Engineer: Which surface of the target does this nanobody cover? The target is a cupin type-1 domain-containing protein, and these are the two chains.
Target sequence: MELEFDKQASDARGTILFLKYGKKSINIVEIKKGFARGGHYHTFETKHHVLSGMLEYREKNINTNQETIQTITAPAIITVPPMAAHLLTAITDTMFAEEFGEGYSAIEYPEYRNIVMQKMA
Starting nanobody: QVQLQESGGGLVQPGGSLRLSCAASGRITSLSGMSWFRQAPGKEREFVAVAPNPDNPAFYADSVQGRFTVSRDDAKNTVYLQMNSLKPEDTAVYYCAIDSYEGKGWTQIYWGQGTQVTVSA

Structure prediction before any mutation:
């Protein structure tokens, strides 16, 4: 079983490298200082493996509205529960890896998503 | 790629109404949010409203809740902003923005060039 390159994408937030390992999708994700990514939730658990840098991690359970805000410094693992909207804002240039099984899906959470978009404006 | 064209801005008296339109060319579907931001002179661009995919309700900034209505016509790839009960503080350049899913956790954000709305006695 080999790690395979699929594609990459870039914008002002930085680059995402899309990889596959067997049936798993693995993304290597850059967030340049001052930008954010996320603004959504999943129906399944995800993990973000923070490889370098420092970020603010915001999480809100969409059913209870309970919110937490933490500063995360690499190396770290962020475990995002199902139904938790999340927002990662880079305090310094930051890189993380995320993985999923087959298929990616996400449901937009506008309260956080508009922050991602505003920081790109 | 996607291009956005706003229209419908202008000069209006306080208490008046305007309807903005933003037409998108390209593959814009219910997979992405279509939103409005605004920028007053000397201020940062701020979120106004979003029409997310068809399964989610519209979301508004507190300052426009109850006065503005966002809607979309997916057959025309067009988002609208109905602005009622306009106030001088609504004076700004209004930008439409589309957050388009490109697959595998990637989104691309597109911005229009803006349309001026001026509310003055």
């Amino acid at each position: 079983m080999e790690l395979e390159f699929d594609k990459q994408a870039s914008d002002a937030r930085g680059t995402i490298l899309f990889l596959k390992y067997g049936k798993k999708s693995i993304n290597i994700v850059e967030i340049k200082k001052g930008f954010a990514r996320g603004g959504h939730y999943h129906t399944f658990e995800t993990k973000h493996h923070v490889l370098s840098g420092m970020l603010e991690y915001r999480e809100k359970n969409i059913n209870t509205n309970q919110e937490t805000i933490q500063t995360i410094t690499a190396p770290a693992i962020i475990t995002v529960p199902p139904m938790a909207a999340h927002l990662l804002t880079a305090i310094t240039d930051t890189m993380f890896a995320e993985e999923f099984g087959e298929g990616y899906s996400a449901i937009e959470y506008p309260e956080y998503r508009n922050i991602v978009m505003q920081k790109m404006a | 790629q996607v291009q956005l064209q706003e229209s419908g801005g202008g000069l209006v008296q306080p208490g008046g109404s305007l309807r903005l339109s933003c037409a998108a060319s390209g593959r814009i579907t219910s997979l992405s949010g279509m939103s409005w931001f605004r920028q007053a002179p000397g201020k940062e661009r701020e979120f106004v409203a979003v029409a997310p995919n068809p399964d989610n309700p519209a979301f508004y900034a507190d300052s426009v809740q109850g006065r503005f209505t966002v809607s979309r016509d997916d057959a025309k790839n067009t988002v609208y902003l109905q602005m009622n009960s306009l106030k001088p503080e609504d004076t700004a350049v209004y930008y439409c923005a589309i957050d388009s899913y490109e697959g595998k956790g990637w989104t691309q954000i597109y911005w229009g060039q803006g349309t001026q709305v001026t509310v003055s006695a």

Analyst: It covers a helix near the target's C-terminus, with Pro110, Arg113, Asn114, Met117, Gln118 and Met120, and neighboring strands and loops that include Lys7, Ala9, Arg13 and Phe18. So the surface mixes greasy patches with charged ones. The binder meets it with CDR2, a long CDR3 and some framework residues; its numbering simply counts along the chain. Every structure and every outcome discussed here is a computed estimate, not a measurement.

Engineer: Start with Gly103Ala, in the middle of CDR3. What does it do?

Analyst: This change is predicted to strengthen binding, so it is carried forward. Gly103 only grazes the target's Lys7, whereas Ala103 rests against the target's Phe18. The added methyl probably suits that aromatic surface. The loop also adjusts: the binder's Lys104 gives up a salt bridge with the target's Asp6 and moves against Phe100, so the alanine may not account for everything.

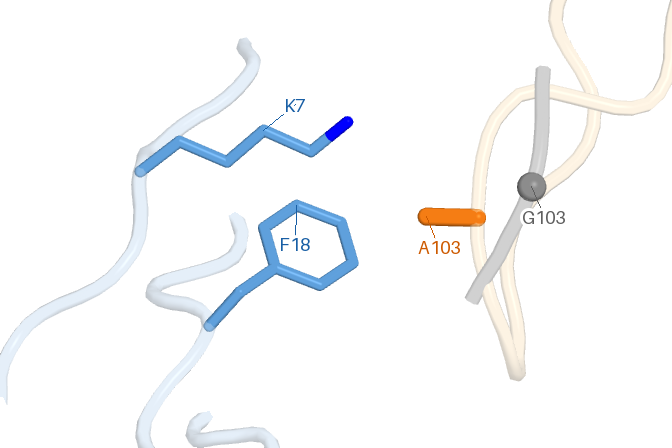
Close-up of Gly103Ala with the target's Lys7 and Phe18; the old side chain is gray, the new one orange and the target's residues blue. Throughout, dashed lines are the polar contacts of just the one model drawn; the text follows the consensus of the predictions, so the two can differ.

Engineer: Next is Pro52Tyr/Ile109Phe, one change in CDR2 and one late in CDR3.

Analyst: Binding is predicted to strengthen greatly, and the pair joins the current lead. Pro52 hardly meets the target, near Glu108. Tyr52 hydrogen-bonds to Asn114 and to the backbone of Arg113 and Asn114, and packs against Arg113 and Met117. Ile109 sits on Met117 and Met120; Phe109 keeps both, adds Asp11 and gains a backbone hydrogen bond to it. A broad aromatic ring plausibly suits the methionines, but the pose shifts and the two changes come together, so their shares can't be separated.

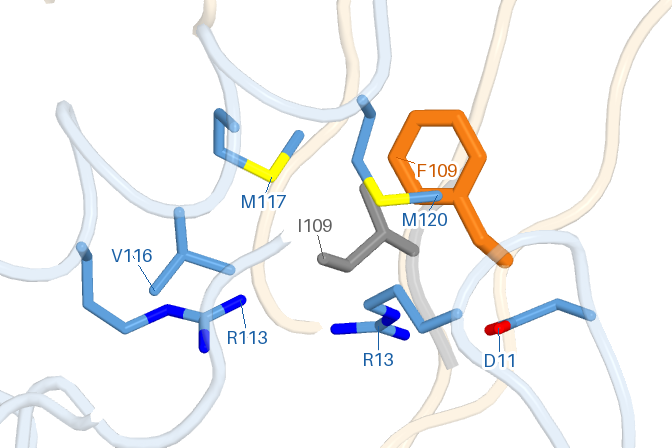
Close-up of Ile109Phe with the target's Asp11, Arg13, Arg113, Val116, Met117 and Met120.

Engineer: What about Gly105Asp, also in CDR3?

Analyst: No real difference is predicted, so the current lead stays as it is. Gly105 lightly touches the target's His40 and Tyr104. Asp105 packs on His40 but brings its negative charge close to Glu98, and that repulsion may cancel the benefit.

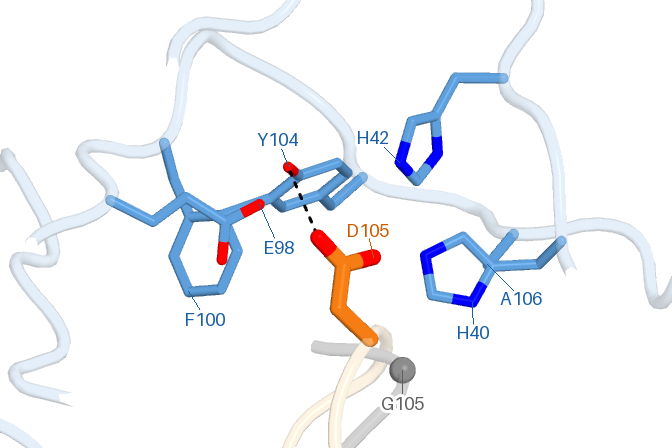
Close-up of Gly105Asp with the target's His40, His42, Glu98, Phe100, Tyr104 and Ala106.

Engineer: Then Asn53Gln/Tyr101Ser, in CDR2 and CDR3.

Analyst: Predicted binding is about level, and neither change is kept. Gln53 merely brushes Glu108, just as Asn53 does. Tyr101 packs on Glu108 and hydrogen-bonds to it, while the short Ser101 has no steady contact. Nearby, the binder's Tyr52 picks up Glu108, Pro110 and Asn114 but leaves Met117, which may offset the loss.

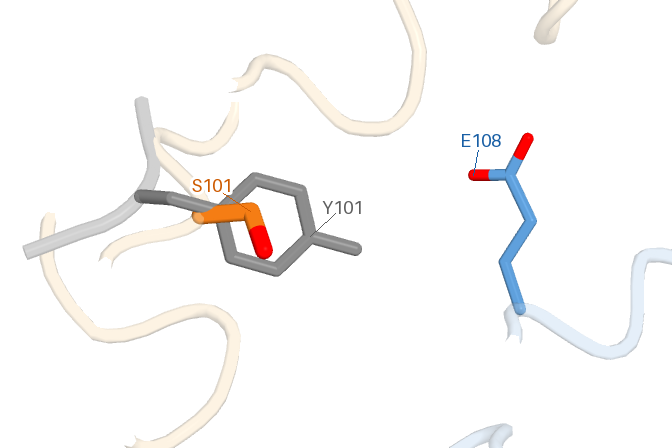
Close-up of Tyr101Ser with the target's Glu108.

Engineer: How does Asp99Asn/Phe109His fare, with both changes in CDR3?

Analyst: This variant is predicted to weaken binding greatly, so the current lead stands. Asp99 forms salt bridges with the target's Arg13 and Arg113, and Phe109 packs on Asp11, Met117 and Met120. The model doesn't place the variant reliably, so its new contacts can't be read. Asparagine lacks the charge to pair with two arginines, and histidine is more polar than phenylalanine; either could contribute.

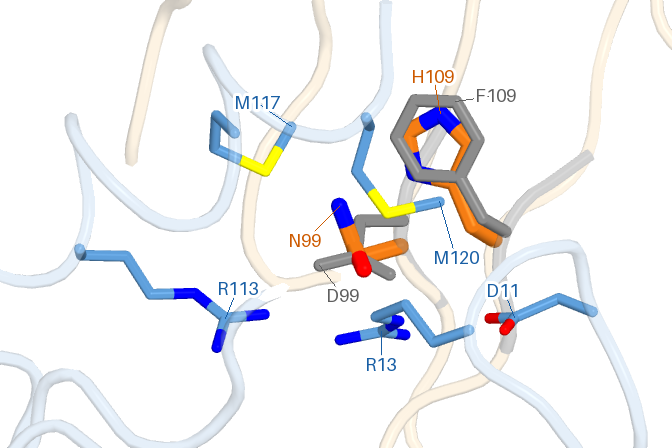
Close-up of Asp99Asn and Phe109His with the target's Asp11, Arg13, Arg113, Met117 and Met120.

Engineer: Now Gly33Glu/Thr107Asp, in CDR1 and CDR3.

Analyst: Stronger binding is predicted, and both changes are carried forward. Gly33 barely reaches Met117. Glu33 forms a salt bridge with Arg113 and packs on Glu108, Arg113 and Met117, despite the like charge of Glu108. Thr107 loses its hydrogen bonds to Arg13, and Asp107 lies against Phe18 instead. The new charge pairing at 33 is the likelier benefit, though the pair isn't tested apart.

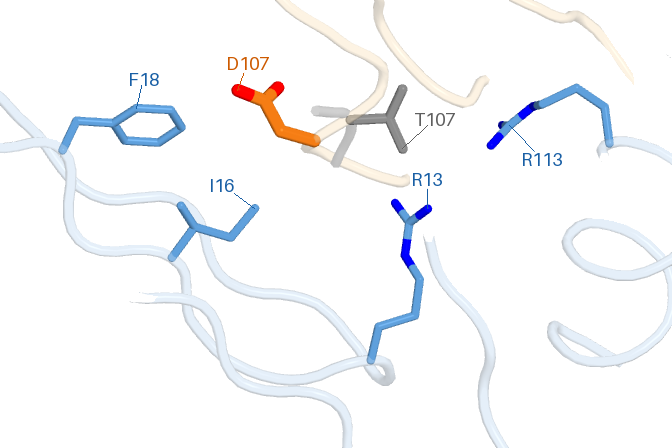
Close-up of Thr107Asp with the target's Arg13, Ile16, Phe18 and Arg113.

Engineer: Lys104Tyr/Gln108Leu changes two more CDR3 positions. What happens?

Analyst: It is predicted to weaken binding, and the current lead is unchanged. Lys104 packs on Phe100; Tyr104 turns to Ser25 and the target's own Tyr104, with hydrogen bonds to Lys20 and Ser25. Gln108 packs on Ala9, and its side chain hydrogen-bonds to the backbone of Ser10. Leu108 still packs there but cannot make that bond, a possible cost.

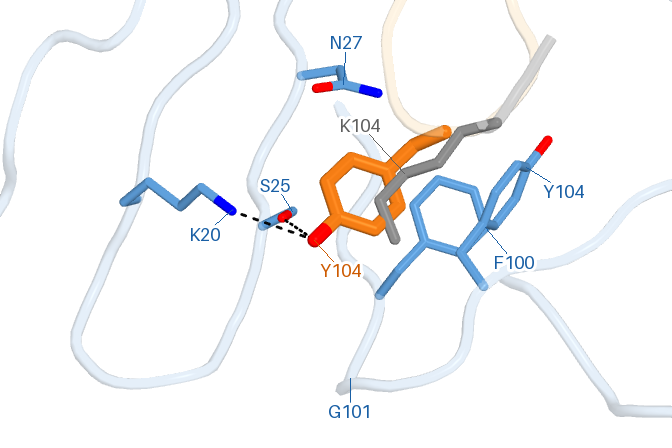
Close-up of Lys104Tyr with the target's Lys20, Ser25, Asn27, Phe100, Gly101 and Tyr104.

Engineer: Gly105Asp returns, this time as Gly105Asp/Trp106Tyr.

Analyst: A large loss of binding is predicted, so neither change is kept. Asp105 gains a salt bridge with Lys7. Trp106 packs on His40, Glu108 and Arg113, but the smaller Tyr106 sits on Lys7, Ala9 and Phe18. The binder's Glu33 and Tyr52 also lose packing around Arg113, Glu108 and Pro110. Giving up the tryptophan's contacts may matter most, but the pairing leaves that open.

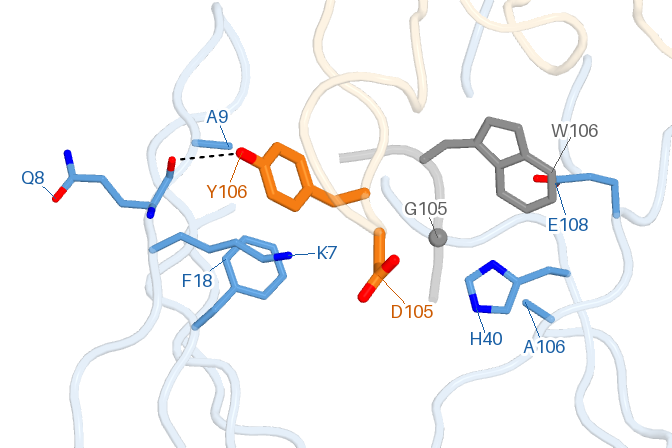
Close-up of Gly105Asp and Trp106Tyr with the target's Lys7, Gln8, Ala9, Phe18, His40, Ala106 and Glu108.

Engineer: What does Phe109Glu do on its own?

Analyst: Alone, it is predicted to weaken binding, and Phe109 stays. The pose shifts, and Glu109 loses Asp11, Met117 and Met120, only skimming Lys7. The binder's Phe47 gains contact with Met120, but that doesn't make up the difference. A charged side chain is probably a poor match for the methionines.

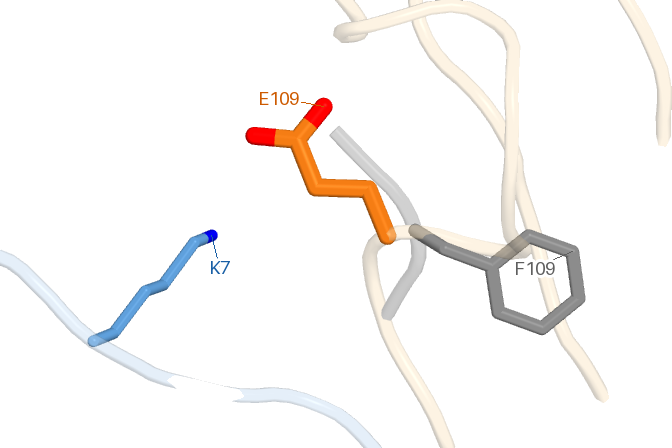
Close-up of Phe109Glu with the target's Lys7, the old binder laid onto the new pose.

Engineer: And Trp106Tyr/Phe109Lys, again in CDR3?

Analyst: Binding is predicted to weaken greatly, leaving the current lead in place. The variant's placement is too uncertain to show what replaces the contacts of Trp106 and Phe109. Losing two large aromatic surfaces for a smaller ring and a charged chain may hurt, but this result can't divide the blame.

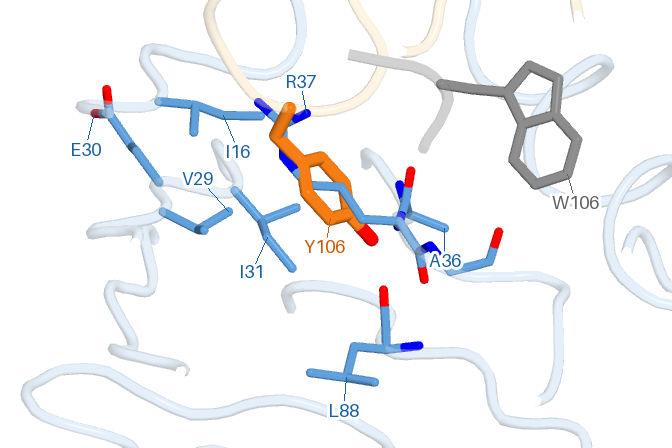
Close-up of Trp106Tyr with the target's Ile16, Val29, Arg37 and Leu88 among the residues drawn, the variant laid onto the earlier design's pose.

Engineer: Take Phe109Lys by itself, then.

Analyst: By itself it is still predicted to weaken binding greatly, and it is set aside. Lys109 keeps the backbone hydrogen bond to Asp11 and packs on Asp11 and Met120, but loses Met117. Elsewhere, the binder's Asp99 loses its salt bridge with Arg113. Lysine probably can't replace the ring's nonpolar surface, so this change alone is enough for a large predicted loss.

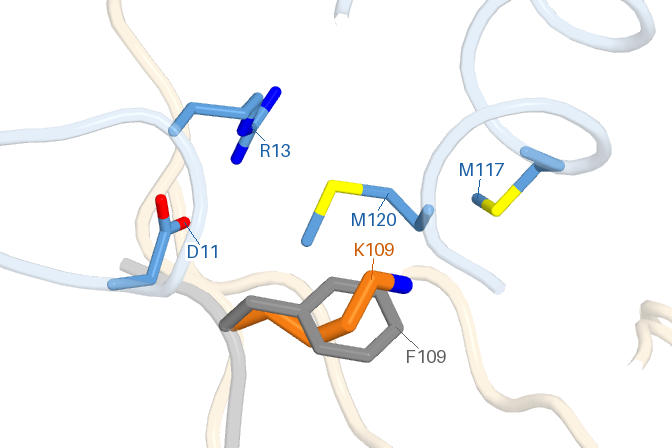
Close-up of Phe109Lys with the target's Asp11, Arg13, Met117 and Met120.

Engineer: Lys104Tyr can be judged alone too. Where does it land?

Analyst: It leaves predicted binding about the same, so Lys104 remains. Tyr104 packs on Ile16, Phe18, Val29, Glu98, Phe100 and the target's Tyr104, and hydrogen-bonds to Glu98. Against that, the binder's Glu102 loses its salt bridge with Lys7, which may balance the gains. Gln108Leu therefore looks the likelier source of the earlier pair's loss.

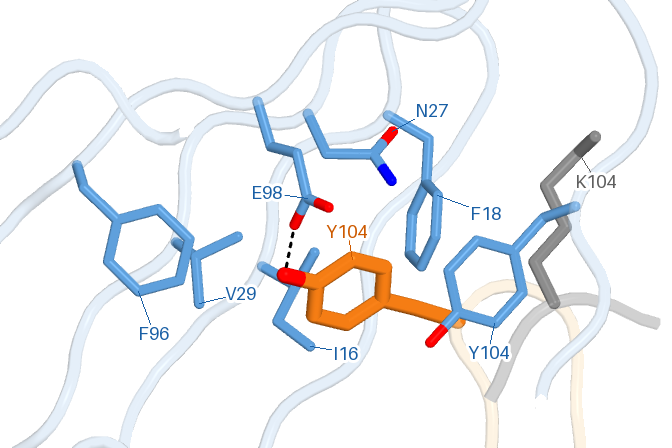
Close-up of Lys104Tyr with the target's Ile16, Phe18, Asn27, Val29, Phe96, Glu98 and Tyr104.

Engineer: Next, Asp99Tyr/Glu102Gln in CDR3.

Analyst: The prediction is much weaker binding, and both acids stay in the current lead. Tyr99 hydrogen-bonds to Arg13 and packs on Arg13 and Arg113, but Asp99's two salt bridges are gone. Glu102 pairs with Lys7, while Gln102 has no steady contact. Removing negative charge beside basic residues is a plausible cause, shared between the two in unknown measure.

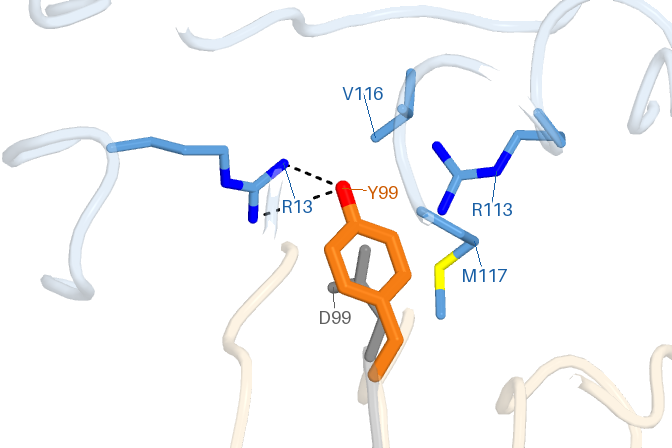
Close-up of Asp99Tyr with the target's Arg13, Arg113, Val116 and Met117.

Engineer: And Asn53Tyr/Tyr101Ala, across CDR2 and CDR3?

Analyst: This pair is predicted to weaken binding greatly and isn't adopted. In the current lead, Asn53 hydrogen-bonds to Glu108, and the side chain of Tyr101 does so to the backbone of Ala106. Neither Tyr53 nor Ala101 holds a steady contact. Alanine's inability to make that bond may contribute, but the pair can't be untangled.

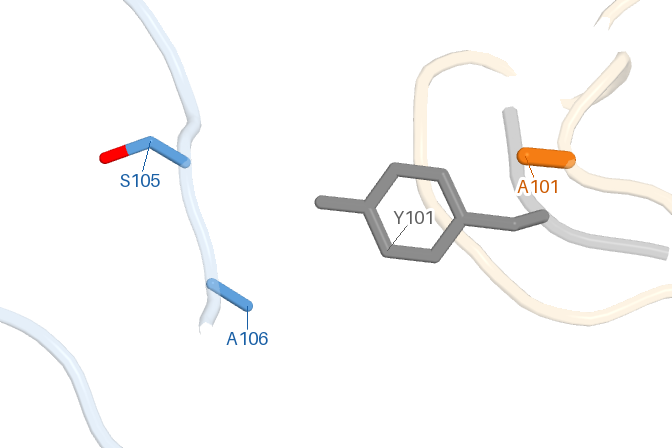
Close-up of Tyr101Ala with the target's Ser105 and Ala106.

Engineer: What about Phe59His/Phe109Tyr, in CDR2 and CDR3?

Analyst: Much weaker binding is predicted, so the current lead holds. His59 keeps Asn114 but loses Gln118. Tyr109 keeps Met117, Met120 and the backbone hydrogen bond to Asp11, and adds Arg13 and a hydrogen bond to Arg113. The binder's Tyr52 does lose packing on Glu108 and Arg113, yet these contacts don't clearly explain so large a drop.

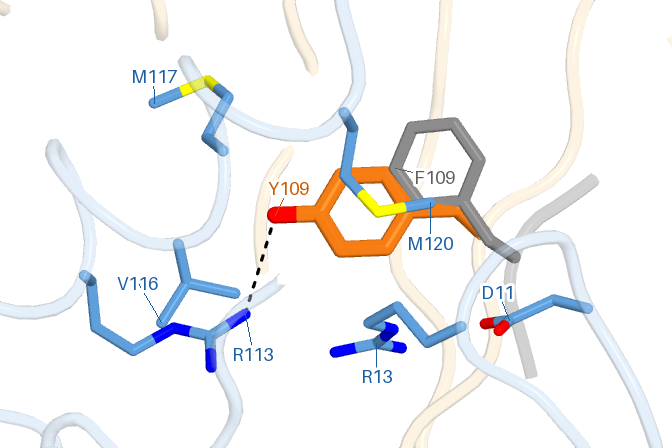
Close-up of Phe59His/Phe109Tyr at position 109, with the target's Asp11, Arg13, Arg113, Val116, Met117 and Met120.

Engineer: Which design ends up best?

Analyst: The best is the start plus Gly33Glu, Pro52Tyr, Gly103Ala, Thr107Asp and Ile109Phe, with binding predicted to be far stronger than at the outset.
Final nanobody: QVQLQESGGGLVQPGGSLRLSCAASGRITSLSEMSWFRQAPGKEREFVAVAYNPDNPAFYADSVQGRFTVSRDDAKNTVYLQMNSLKPEDTAVYYCAIDSYEAKGWDQFYWGQGTQVTVSA

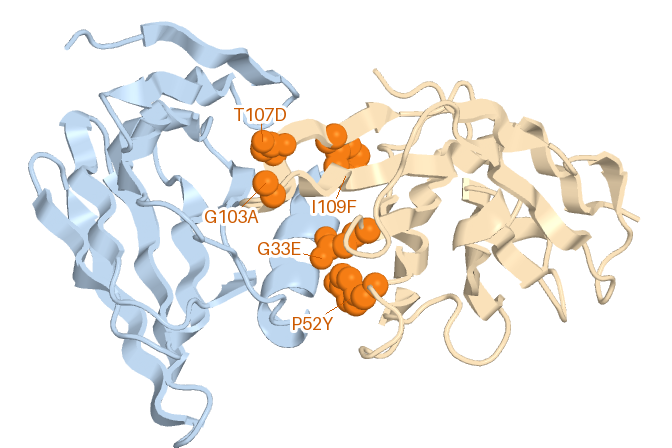
The whole final complex, with the target pale blue, the binder pale orange and the side chains that differ from the start shown as orange spheres.

Engineer: So what does this target want from a binder?

Analyst: The predictions favor a large nonpolar ring at 109, against Met117 and Met120. Glutamate and lysine each lose there alone; histidine and tyrosine also lose, but only alongside other changes. They favor acids facing the basic residues: Glu33 toward Arg113, Asp99 toward Arg13 and Arg113, and Glu102 toward Lys7, though none of these is tested singly. Tyr52 suits the helix around Arg113 and Asn114, and a small alanine at 103 suits Phe18.

Trp106 and Gln108 look worth keeping, with less certainty because their replacements always come in pairs. Position 101 is ambiguous: serine is tolerated in an earlier lead, while alanine appears only in a losing pair. Position 104 accepts lysine or tyrosine, and aspartate at 105 offers no predicted gain. Above all, the predictions advise against putting charge at 109 or stripping the acids that face Arg13, Arg113 and Lys7.